Student: What is the starting design, and how does it sit?

Tutor: It is an antibody Fv against a MliC family protein from Paludibaculum.

Target: MLLASTLASATDLVVTLPGSKLLSRKVVQYSCDASAVKIGLPAVPFDVEYINGSGNNLATVPILGGLLIFANVSSASGARYAAQQYIWWEAKGSATLYLDSPAQKDKSVCQPVTRK

Starting design: VH: EVQLQQSGPELVQPGASVKISCKTSGYTFTNSNVHWVKQSHGKSLEWIGGIDPEDGKTSYKQSFKDKATLTVDKSSSTAYMELNSLTSEDSAVYYCATLLFAYWGQGTLVTVSA VL: DILLTQSPAILSVSPGERVSFSCRASQSVYNFLHWFQQRINGSPRLLIEYASRLASGIPSRFSGSGSGTDFTLTINSVESEDIADYYCQQLLSEENTFGSGTKLEIK

This is the structural model for those sequences.
Amino acid sequence: MLLASTLASATDLVVTLPGSKLLSRKVVQYSCDASAVKIGLPAVPFDVEYINGSGNNLATVPILGGLLIFANVSSASGARYAAQQYIWWEAKGSATLYLDSPAQKDKSVCQPVTRK
Amino acid sequence: EVQLQQSGPELVQPGASVKISCKTSGYTFTNSNVHWVKQSHGKSLEWIGGIDPEDGKTSYKQSFKDKATLTVDKSSSTAYMELNSLTSEDSAVYYCATLLFAYWGQGTLVTVSA
Amino acid sequence: DILLTQSPAILSVSPGERVSFSCRASQSVYNFLHWFQQRINGSPRLLIEYASRLASGIPSRFSGSGSGTDFTLTINSVESEDIADYYCQQLLSEENTFGSGTKLEIK
């Protein structure tokens, strides 16, 4: 009996970091306000993975049916992450996605979903 | 239900000004820019400018910087566009749009009498 | 400024035919391109967002493809209600440029 193969295509991104330290990974599920879909977020709750270690702080956020890797950038408060024209800002238990360009100042506010 | 309701048609004389309103409902007004678009009869759509309702910051197409002034009233969730020094070239339908152009007003016809 | 060139200016087809609309950008806009329908006396209606995502409430006969500089809107089987002007719009730059439009006529 042959195993059924998946039809979905996927691409791995592998970056070898120096040293032997393990990366910390944490997944948070979010539900967002009514603006989410227009700015590119899923209409249903979705996972964001925070990856930390070896001098790197990343967040992976589903955008427009794909996954964007956000890199942490400096912030006066909370954690601010950037990818393309997007800013993912996490503070005080919530997160906000901004489409941060001169032409588009749209945002969506997201809350962690309690498990269950 | 997102709705953008624009003020009614305007018939004006050359040299006058007109102020068009765009009352919004059904979404958080401060979450999305309001944009204004011109369409002359039989012509394409032309972006005029946009305004961030949170702080009132505006951006304009260069050709409209001296023609249009965008403002908002947060308490009524209403955006405004004022067109000054009107000429026959300003006769057009003017639209407001929001939520990354997903929702549009019904349009406001401005006719500048020759 | 980013220039959007739509071609052809007019498409004339029979009901049930497949039709494609072209939009070319003067520089890459990645996937920041929307497609709109405008029927006579109507406001623009968002059909496709981000080059390929069907907007809410839009029939599945509409689809979009492309990225970068070359984009296509397709109606798989044209219906009489599809008589309209069709516009592309880029949302990458501040000006939010629209194309000149393509008119769809039914024979």
């Amino acid at each position: 009996m042959l195993l059924a193969s998946t039809l979905a295509s996927a691409t791995d991104l592998v970056v070898t970091l120096p040293g032997s330290k393990l990366l910390s990974r944490k997944v948070v599920q979010y539900s967002c306000d009514a603006s989410a879909v227009k700015i590119g977020l899923p209409a249903v709750p979705f996972d964001v993975e925070y990856i930390n270690g070896s001098g790197n702080n990343l967040a992976t956020v589903p955008i427009l049916g794909g996954l964007l890797i956000f890199a942490n950038v400096s912030s006066a408060s909370g954690a601010r992450y950037a990818a393309q024209q997007y800013i993912w800002w996490e503070a005080k238990g919530s997160a906000t996605l901004y489409l941060d360009s001169p032409a588009q100042k749209d945002k969506s506010v997201c809350q962690p979903v309690t498990r269950k | 239900e997102v709705q953008l309701q624009q003020s009614g048609p305007e018939l004006v004389q050359p040299g006058a000004s007109v102020k068009i309103s765009c009352k919004t409902s059904g979404y958080t007004f401060t979450n999305s820019n309001v944009h204004w678009v011109k369409q002359s009869h039989g012509k394409s759509l032309e972006w005029i400018g946009g305004i961030d309702p949170e702080d009132g910051k505006t951006s304009y197409k260069q050709s409209f910087k001296d023609k249009a002034t965008l403002t908002v009233d947060k308490s009524s969730s209403t955006a405004y566009m004022e067109l000054n020094s009107l000429t026959s070239e300003d006769s057009a339908v003017y639209y407001c749009a929001t939520l990354l152009f997903a929702y549009w007003g019904q349009g406001t016809l401005v006719t500048v009498s020759a | 400024d980013i220039l959007l060139t739509q071609s052809p200016a007019i498409l004339s087809v029979s009901p049930g035919e497949r039709v494609s609309f072209s939009c070319r950008a003067s520089q890459s806009v990645y996937n920041f391109l929307h497609w709109f329908q405008q029927r006579i006396n109507g406001s623009p209606r968002l059909l496709i967002e981000y080059a390929s995502r069907l907007a809410s409430g839009i029939p599945s006969r509409f689809s979009g493809s492309g990225s970068g500089t070359d984009f296509t809107l397709t109606i798989n089987s044209v219906e009489s209600e599809d008589i309209a002007d069709y516009y592309c719009q880029q949302l990458l730059s501040e000006e939010n440029t629209f194309g000149s439009g393509t008119k769809l006529e039914i024979k």

All structures and binding effects here are computed, with no experimental measurements behind them. Numbering runs sequentially along each chain.

Heavy-chain CDR-H1 and CDR-H3 lie against the target loop around A103 to D106, which light-chain CDR-L3 also reaches. Light-chain CDR-L2 hydrogen-bonds to the backbone of the target's helical V37 and K38, while CDR-L1 rests on target Q85.

Student: What does heavy-chain L100->F do?

Tutor: Predicted affinity is lower. The CDR-H3 leucine packs against target L99, Q104 and D106, whereas the variant has no reliable pose. A rigid ring may be too bulky there.

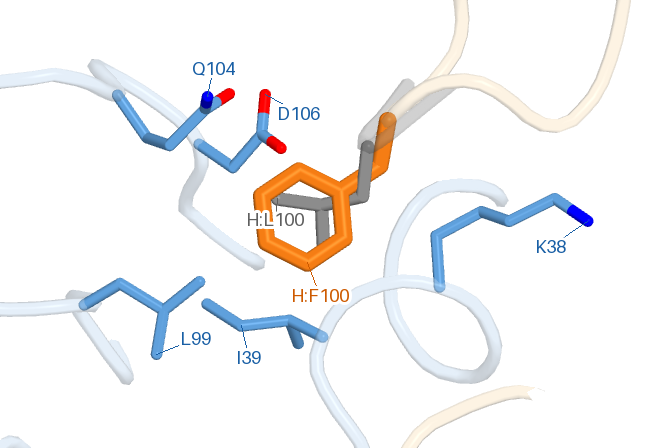
Heavy-chain L100->F near target L99, Q104 and D106, with the old side chain gray, the new one orange and target residues blue. Throughout, dashed lines are the polar contacts of just the one model drawn; the description keeps to bonds found in a majority of the models.

Student: And heavy-chain S32->R with N33->L?

Tutor: Predicted affinity decreases. In the parent sequence, these CDR-H1 residues hydrogen-bond to target D106 and the A103 backbone. Leucine has no polar group and arginine is much longer than serine, but the variant's placement is too uncertain to blame either.

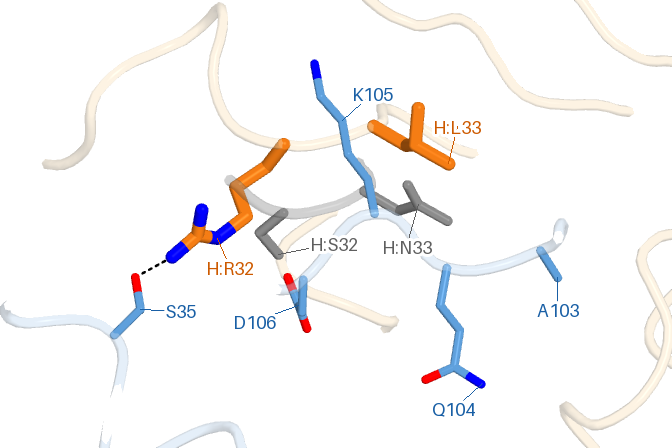
Heavy-chain S32->R and N33->L near target A103, K105 and D106.

Student: What about light-chain F32->L with L92->G?

Tutor: Predicted affinity is higher, and this becomes the parent sequence. Both old side chains pack on target Q85. The new CDR-L1 leucine keeps that contact and adds target L99, while the CDR-L3 glycine makes no lasting contact. Light-chain Y30 now meets target Q84 and Q85, so the pair may relieve crowding.

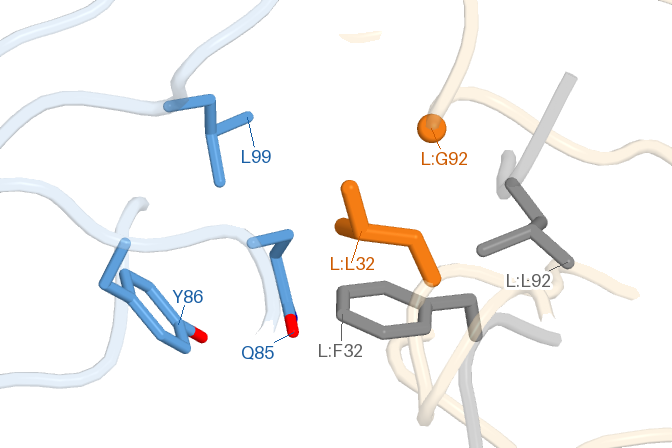
Light-chain F32->L and L92->G near target Q85, Y86 and L99.

Student: How does heavy-chain L99->G with light-chain E94->D fare?

Tutor: Predicted affinity increases, so both swaps are kept. The CDR-H3 leucine only grazes target K38 and D106; glycine forms a backbone hydrogen bond to K38, perhaps by allowing a closer approach. The shorter CDR-L3 acid still packs on target P102. Neither swap can be credited alone.

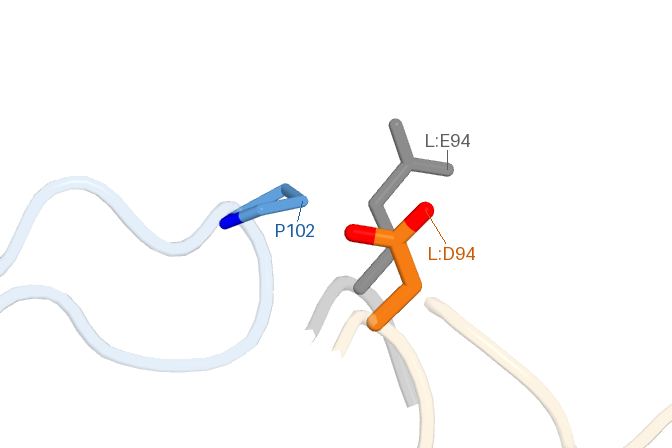
Light-chain E94->D beside target P102.

Student: What happens with light-chain Y50->M and L91->Q?

Tutor: Predicted affinity is far lower. The CDR-L2 tyrosine hydrogen-bonds to the target K38 backbone and packs on I39 and L64, while the CDR-L3 leucine just brushes target S101 and Q104. Methionine lacks both ring and hydroxyl, though without a dependable pose the cause stays open.

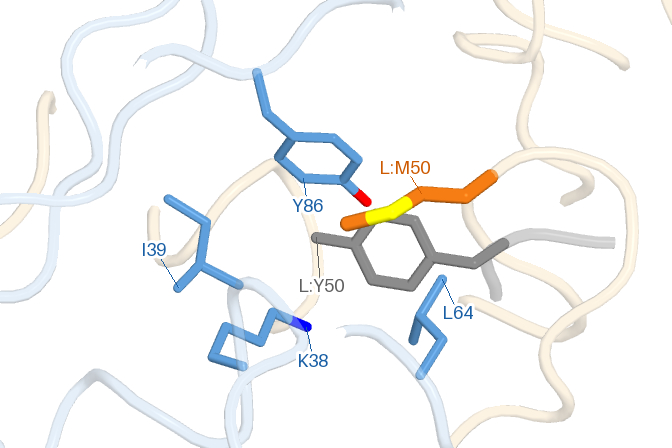
Light-chain Y50->M near target K38, I39 and L64.

Student: And heavy-chain S32->R with G99->D?

Tutor: Predicted affinity decreases sharply. Arginine gives up serine's hydrogen bond to target D106 and hardly reaches that residue, despite their opposite charges. Aspartate keeps the backbone bond to target K38 and packs against it, but heavy-chain D52 loses its salt bridge to target K105. The added bulk may displace the loops.

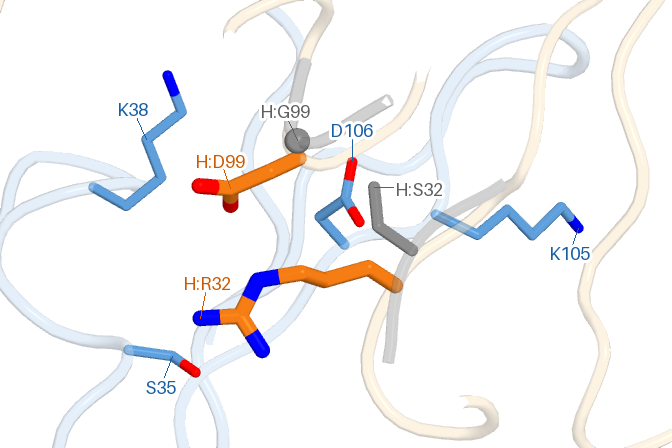
Heavy-chain S32->R and G99->D near target K38, K105 and D106.

Student: What about heavy-chain S32->Q with light-chain Y50->M?

Tutor: Predicted affinity is much lower. The swaps remove the hydroxyl-bearing side chains that bond to target D106 and the K38 backbone. No trustworthy pose emerges, and either loss could matter.

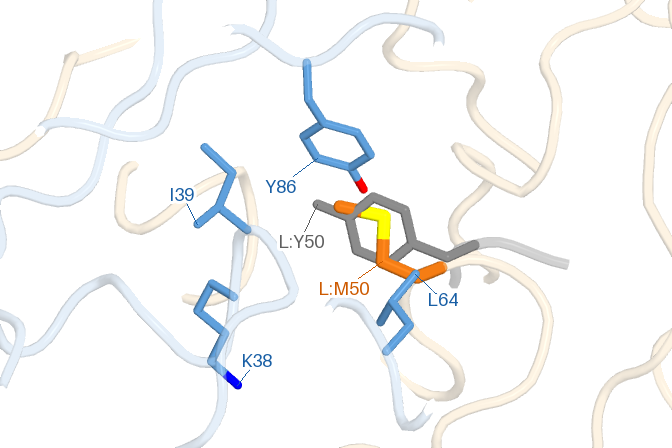
Light-chain Y50->M beside target K38, I39 and L64.

Student: What does light-chain L91->S do alone?

Tutor: It brings a large decrease in predicted affinity, and the binder's position becomes uncertain. The leucine's faint contacts with target S101 and Q104 don't explain that. Its hydrophobic bulk may support the surrounding loops, which would also fit the variant carrying glutamine there.

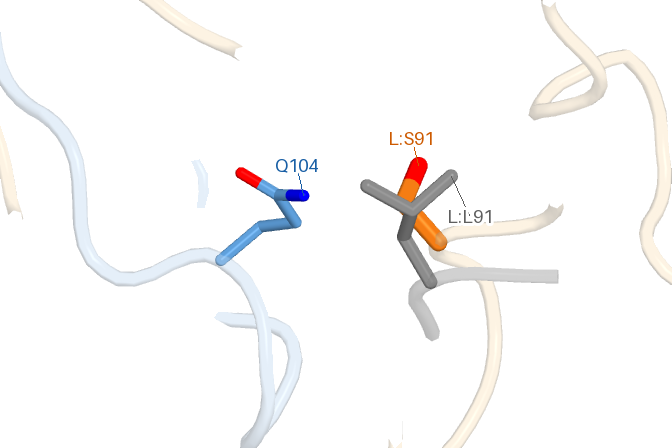
Light-chain L91->S near target Q104.

Student: And heavy-chain S59->L?

Tutor: Predicted affinity increases, and the leucine is carried forward. The CDR-H2 serine scarcely reaches target A103, whereas leucine packs on both P102 and A103, whose nonpolar side chains plausibly suit it. Heavy-chain H35 also comes against A103, and light-chain N31 gains a hydrogen bond to target Q85.

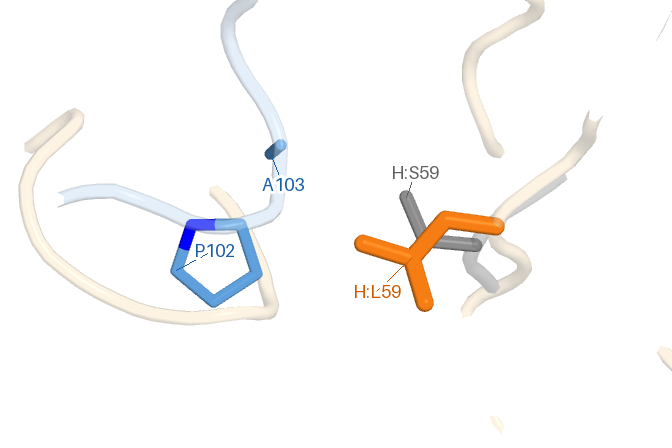
Heavy-chain S59->L beside target P102 and A103.

Student: How about heavy-chain S32->D with light-chain D94->S?

Tutor: Predicted affinity is far lower, with no convincing pose. The first swap puts an acid where serine bonds to target D106, inviting repulsion. The second shortens a side chain that packs on target P102. Their effects can't be separated.

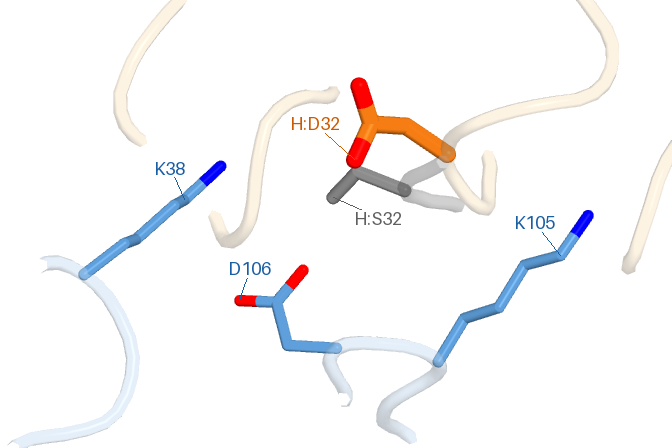
Heavy-chain S32->D near target K38, K105 and D106.

Student: What follows from heavy-chain F101->W with light-chain Y50->F?

Tutor: Predicted affinity decreases. Either CDR-H3 ring only skims target Q104. The light-chain phenylalanine still packs on target I39 and L64 but cannot hydrogen-bond to the K38 backbone. That suggests the hydroxyl matters, though the larger tryptophan could contribute.

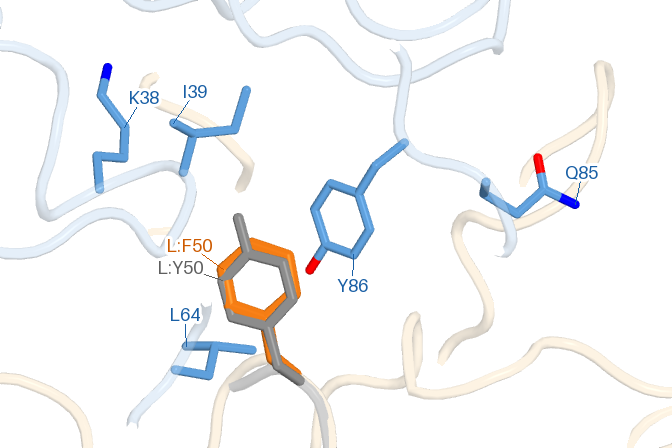
Light-chain Y50->F near target K38, I39 and L64.

Student: And light-chain Y30->T with N31->E?

Tutor: Predicted affinity is much lower. In the parent sequence, the tyrosine packs on target Q84 and Q85, and the asparagine hydrogen-bonds to Q85. Both replacements make only glancing contact, so CDR-L1 seems to lose its hold on this loop.

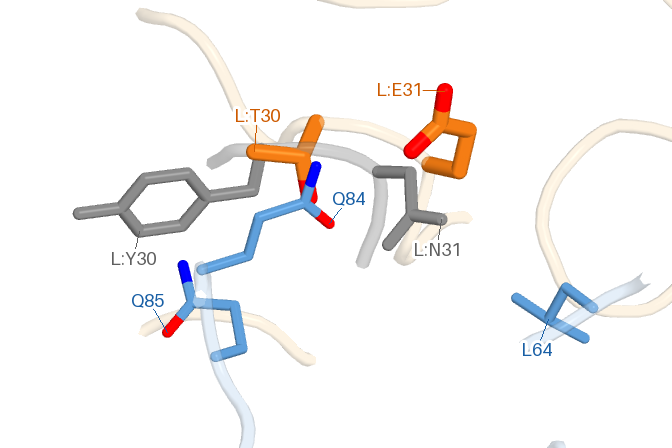
Light-chain Y30->T and N31->E near target L64, Q84 and Q85.

Student: What about light-chain Y30->H with L32->H?

Tutor: Predicted affinity decreases steeply. The tyrosine and leucine both pack on target Q85, and the tyrosine also on Q84. Polar histidines may cover this surface poorly, but the variant can't be placed reliably enough to tell.

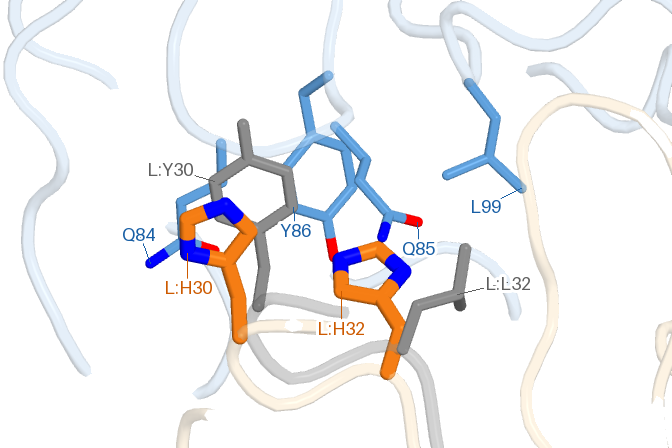
Light-chain Y30->H and L32->H near target Q84, Q85 and Y86.

Student: What do heavy-chain A102->Y and light-chain N31->K do?

Tutor: Predicted affinity is higher, making this the parent sequence. The CDR-H3 alanine has no stable contact, while tyrosine packs on target K38, whose long side chain can lie against a ring. Lysine trades asparagine's bond with target Q85 for packing on L64 and a hydrogen bond to its backbone. Heavy-chain N33 and H35 also gain bonds to the backbone of target P102 and A103, respectively. Either swap could drive the gain.

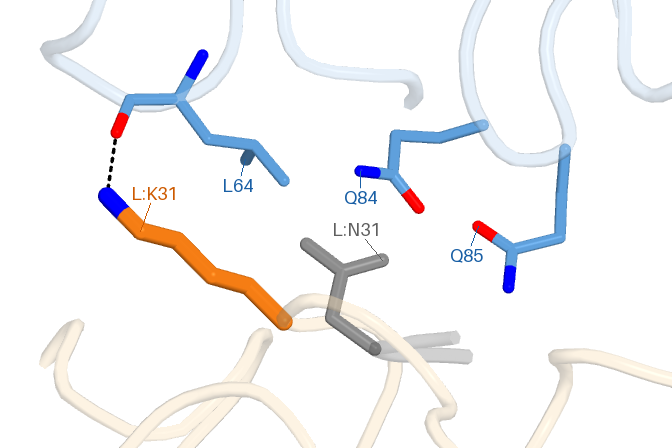
Light-chain N31->K near target L64, Q84 and Q85.

Student: And heavy-chain N33->Q?

Tutor: Predicted affinity is lower. Asparagine hydrogen-bonds to the backbone of target P102 and A103. Glutamine packs more widely along the loop but keeps only the P102 bond, and light-chain D94 loses its bond to target S101. The longer amide probably fits this backbone less well.

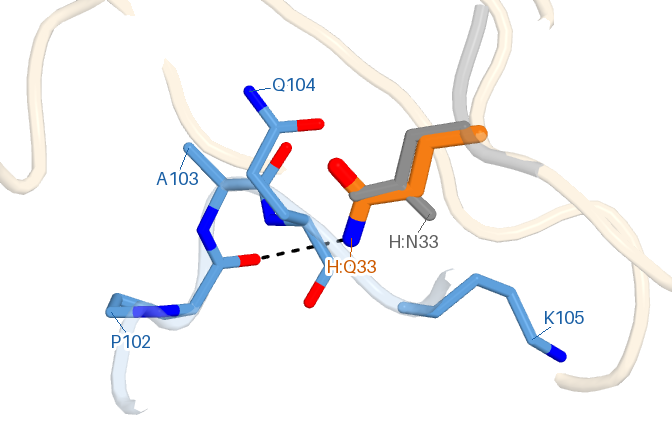
Heavy-chain N33->Q beside target P102, A103, Q104 and K105.

Student: What about light-chain Y30->H with K31->G?

Tutor: Predicted affinity decreases. Histidine packs on target Q84 and Q85 but misses L68 and Y86, which tyrosine reaches. Glycine gives up lysine's hold on target L64 for a backbone bond to Q85. Heavy-chain contacts with target P102 and A103 also thin out, suggesting that the binder shifts.

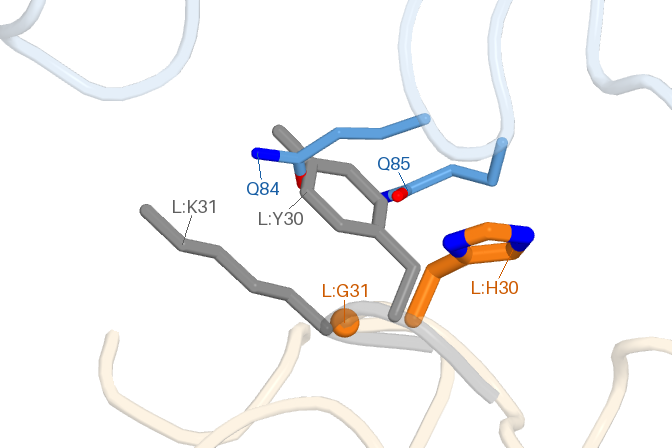
Light-chain Y30->H and K31->G near target Q84 and Q85, with the old binder laid onto the new pose.

Student: Which design comes out best overall?

Tutor: The one combining heavy-chain S59->L, L99->G and A102->Y with light-chain N31->K, F32->L, L92->G and E94->D. Its predicted affinity is far higher than the starting design's, and its interface is modelled with confidence.

Final design: VH: EVQLQQSGPELVQPGASVKISCKTSGYTFTNSNVHWVKQSHGKSLEWIGGIDPEDGKTLYKQSFKDKATLTVDKSSSTAYMELNSLTSEDSAVYYCATGLFYYWGQGTLVTVSA VL: DILLTQSPAILSVSPGERVSFSCRASQSVYKLLHWFQQRINGSPRLLIEYASRLASGIPSRFSGSGSGTDFTLTINSVESEDIADYYCQQLGSDENTFGSGTKLEIK

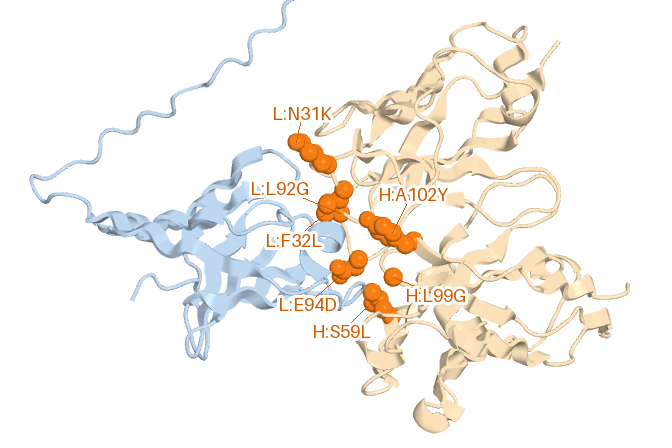
The whole final complex, with the target pale blue, the binder pale orange and side chains that differ from the start as orange spheres.

Student: So what does this target want from a binder?

Tutor: Along the target loop from S101 to D106, the predictions favor short polar side chains: heavy-chain S32 for target D106, and heavy-chain N33 for the backbone. Heavy-chain D52 and E54 pair with target K105. Leucine suits heavy-chain position 59, against target P102 and A103, and position 100, against target Q104 and D106.

Around target K38 and L64, they favor light-chain Y50 with its hydroxyl, light-chain K31 and R53 reaching the target backbone, and heavy-chain G99 and Y102. Near target Q84 to Y86, they favor light-chain Y30 and L32. Several of these preferences rest on paired swaps, so they are less certain individually.

The clearest things to avoid are a ring at heavy-chain 100, a longer amide at heavy-chain 33, and serine in place of light-chain L91, however slight its target contact. Every variant replacing heavy-chain S32, light-chain Y30 or light-chain Y50 also has lower predicted affinity, though always alongside another swap.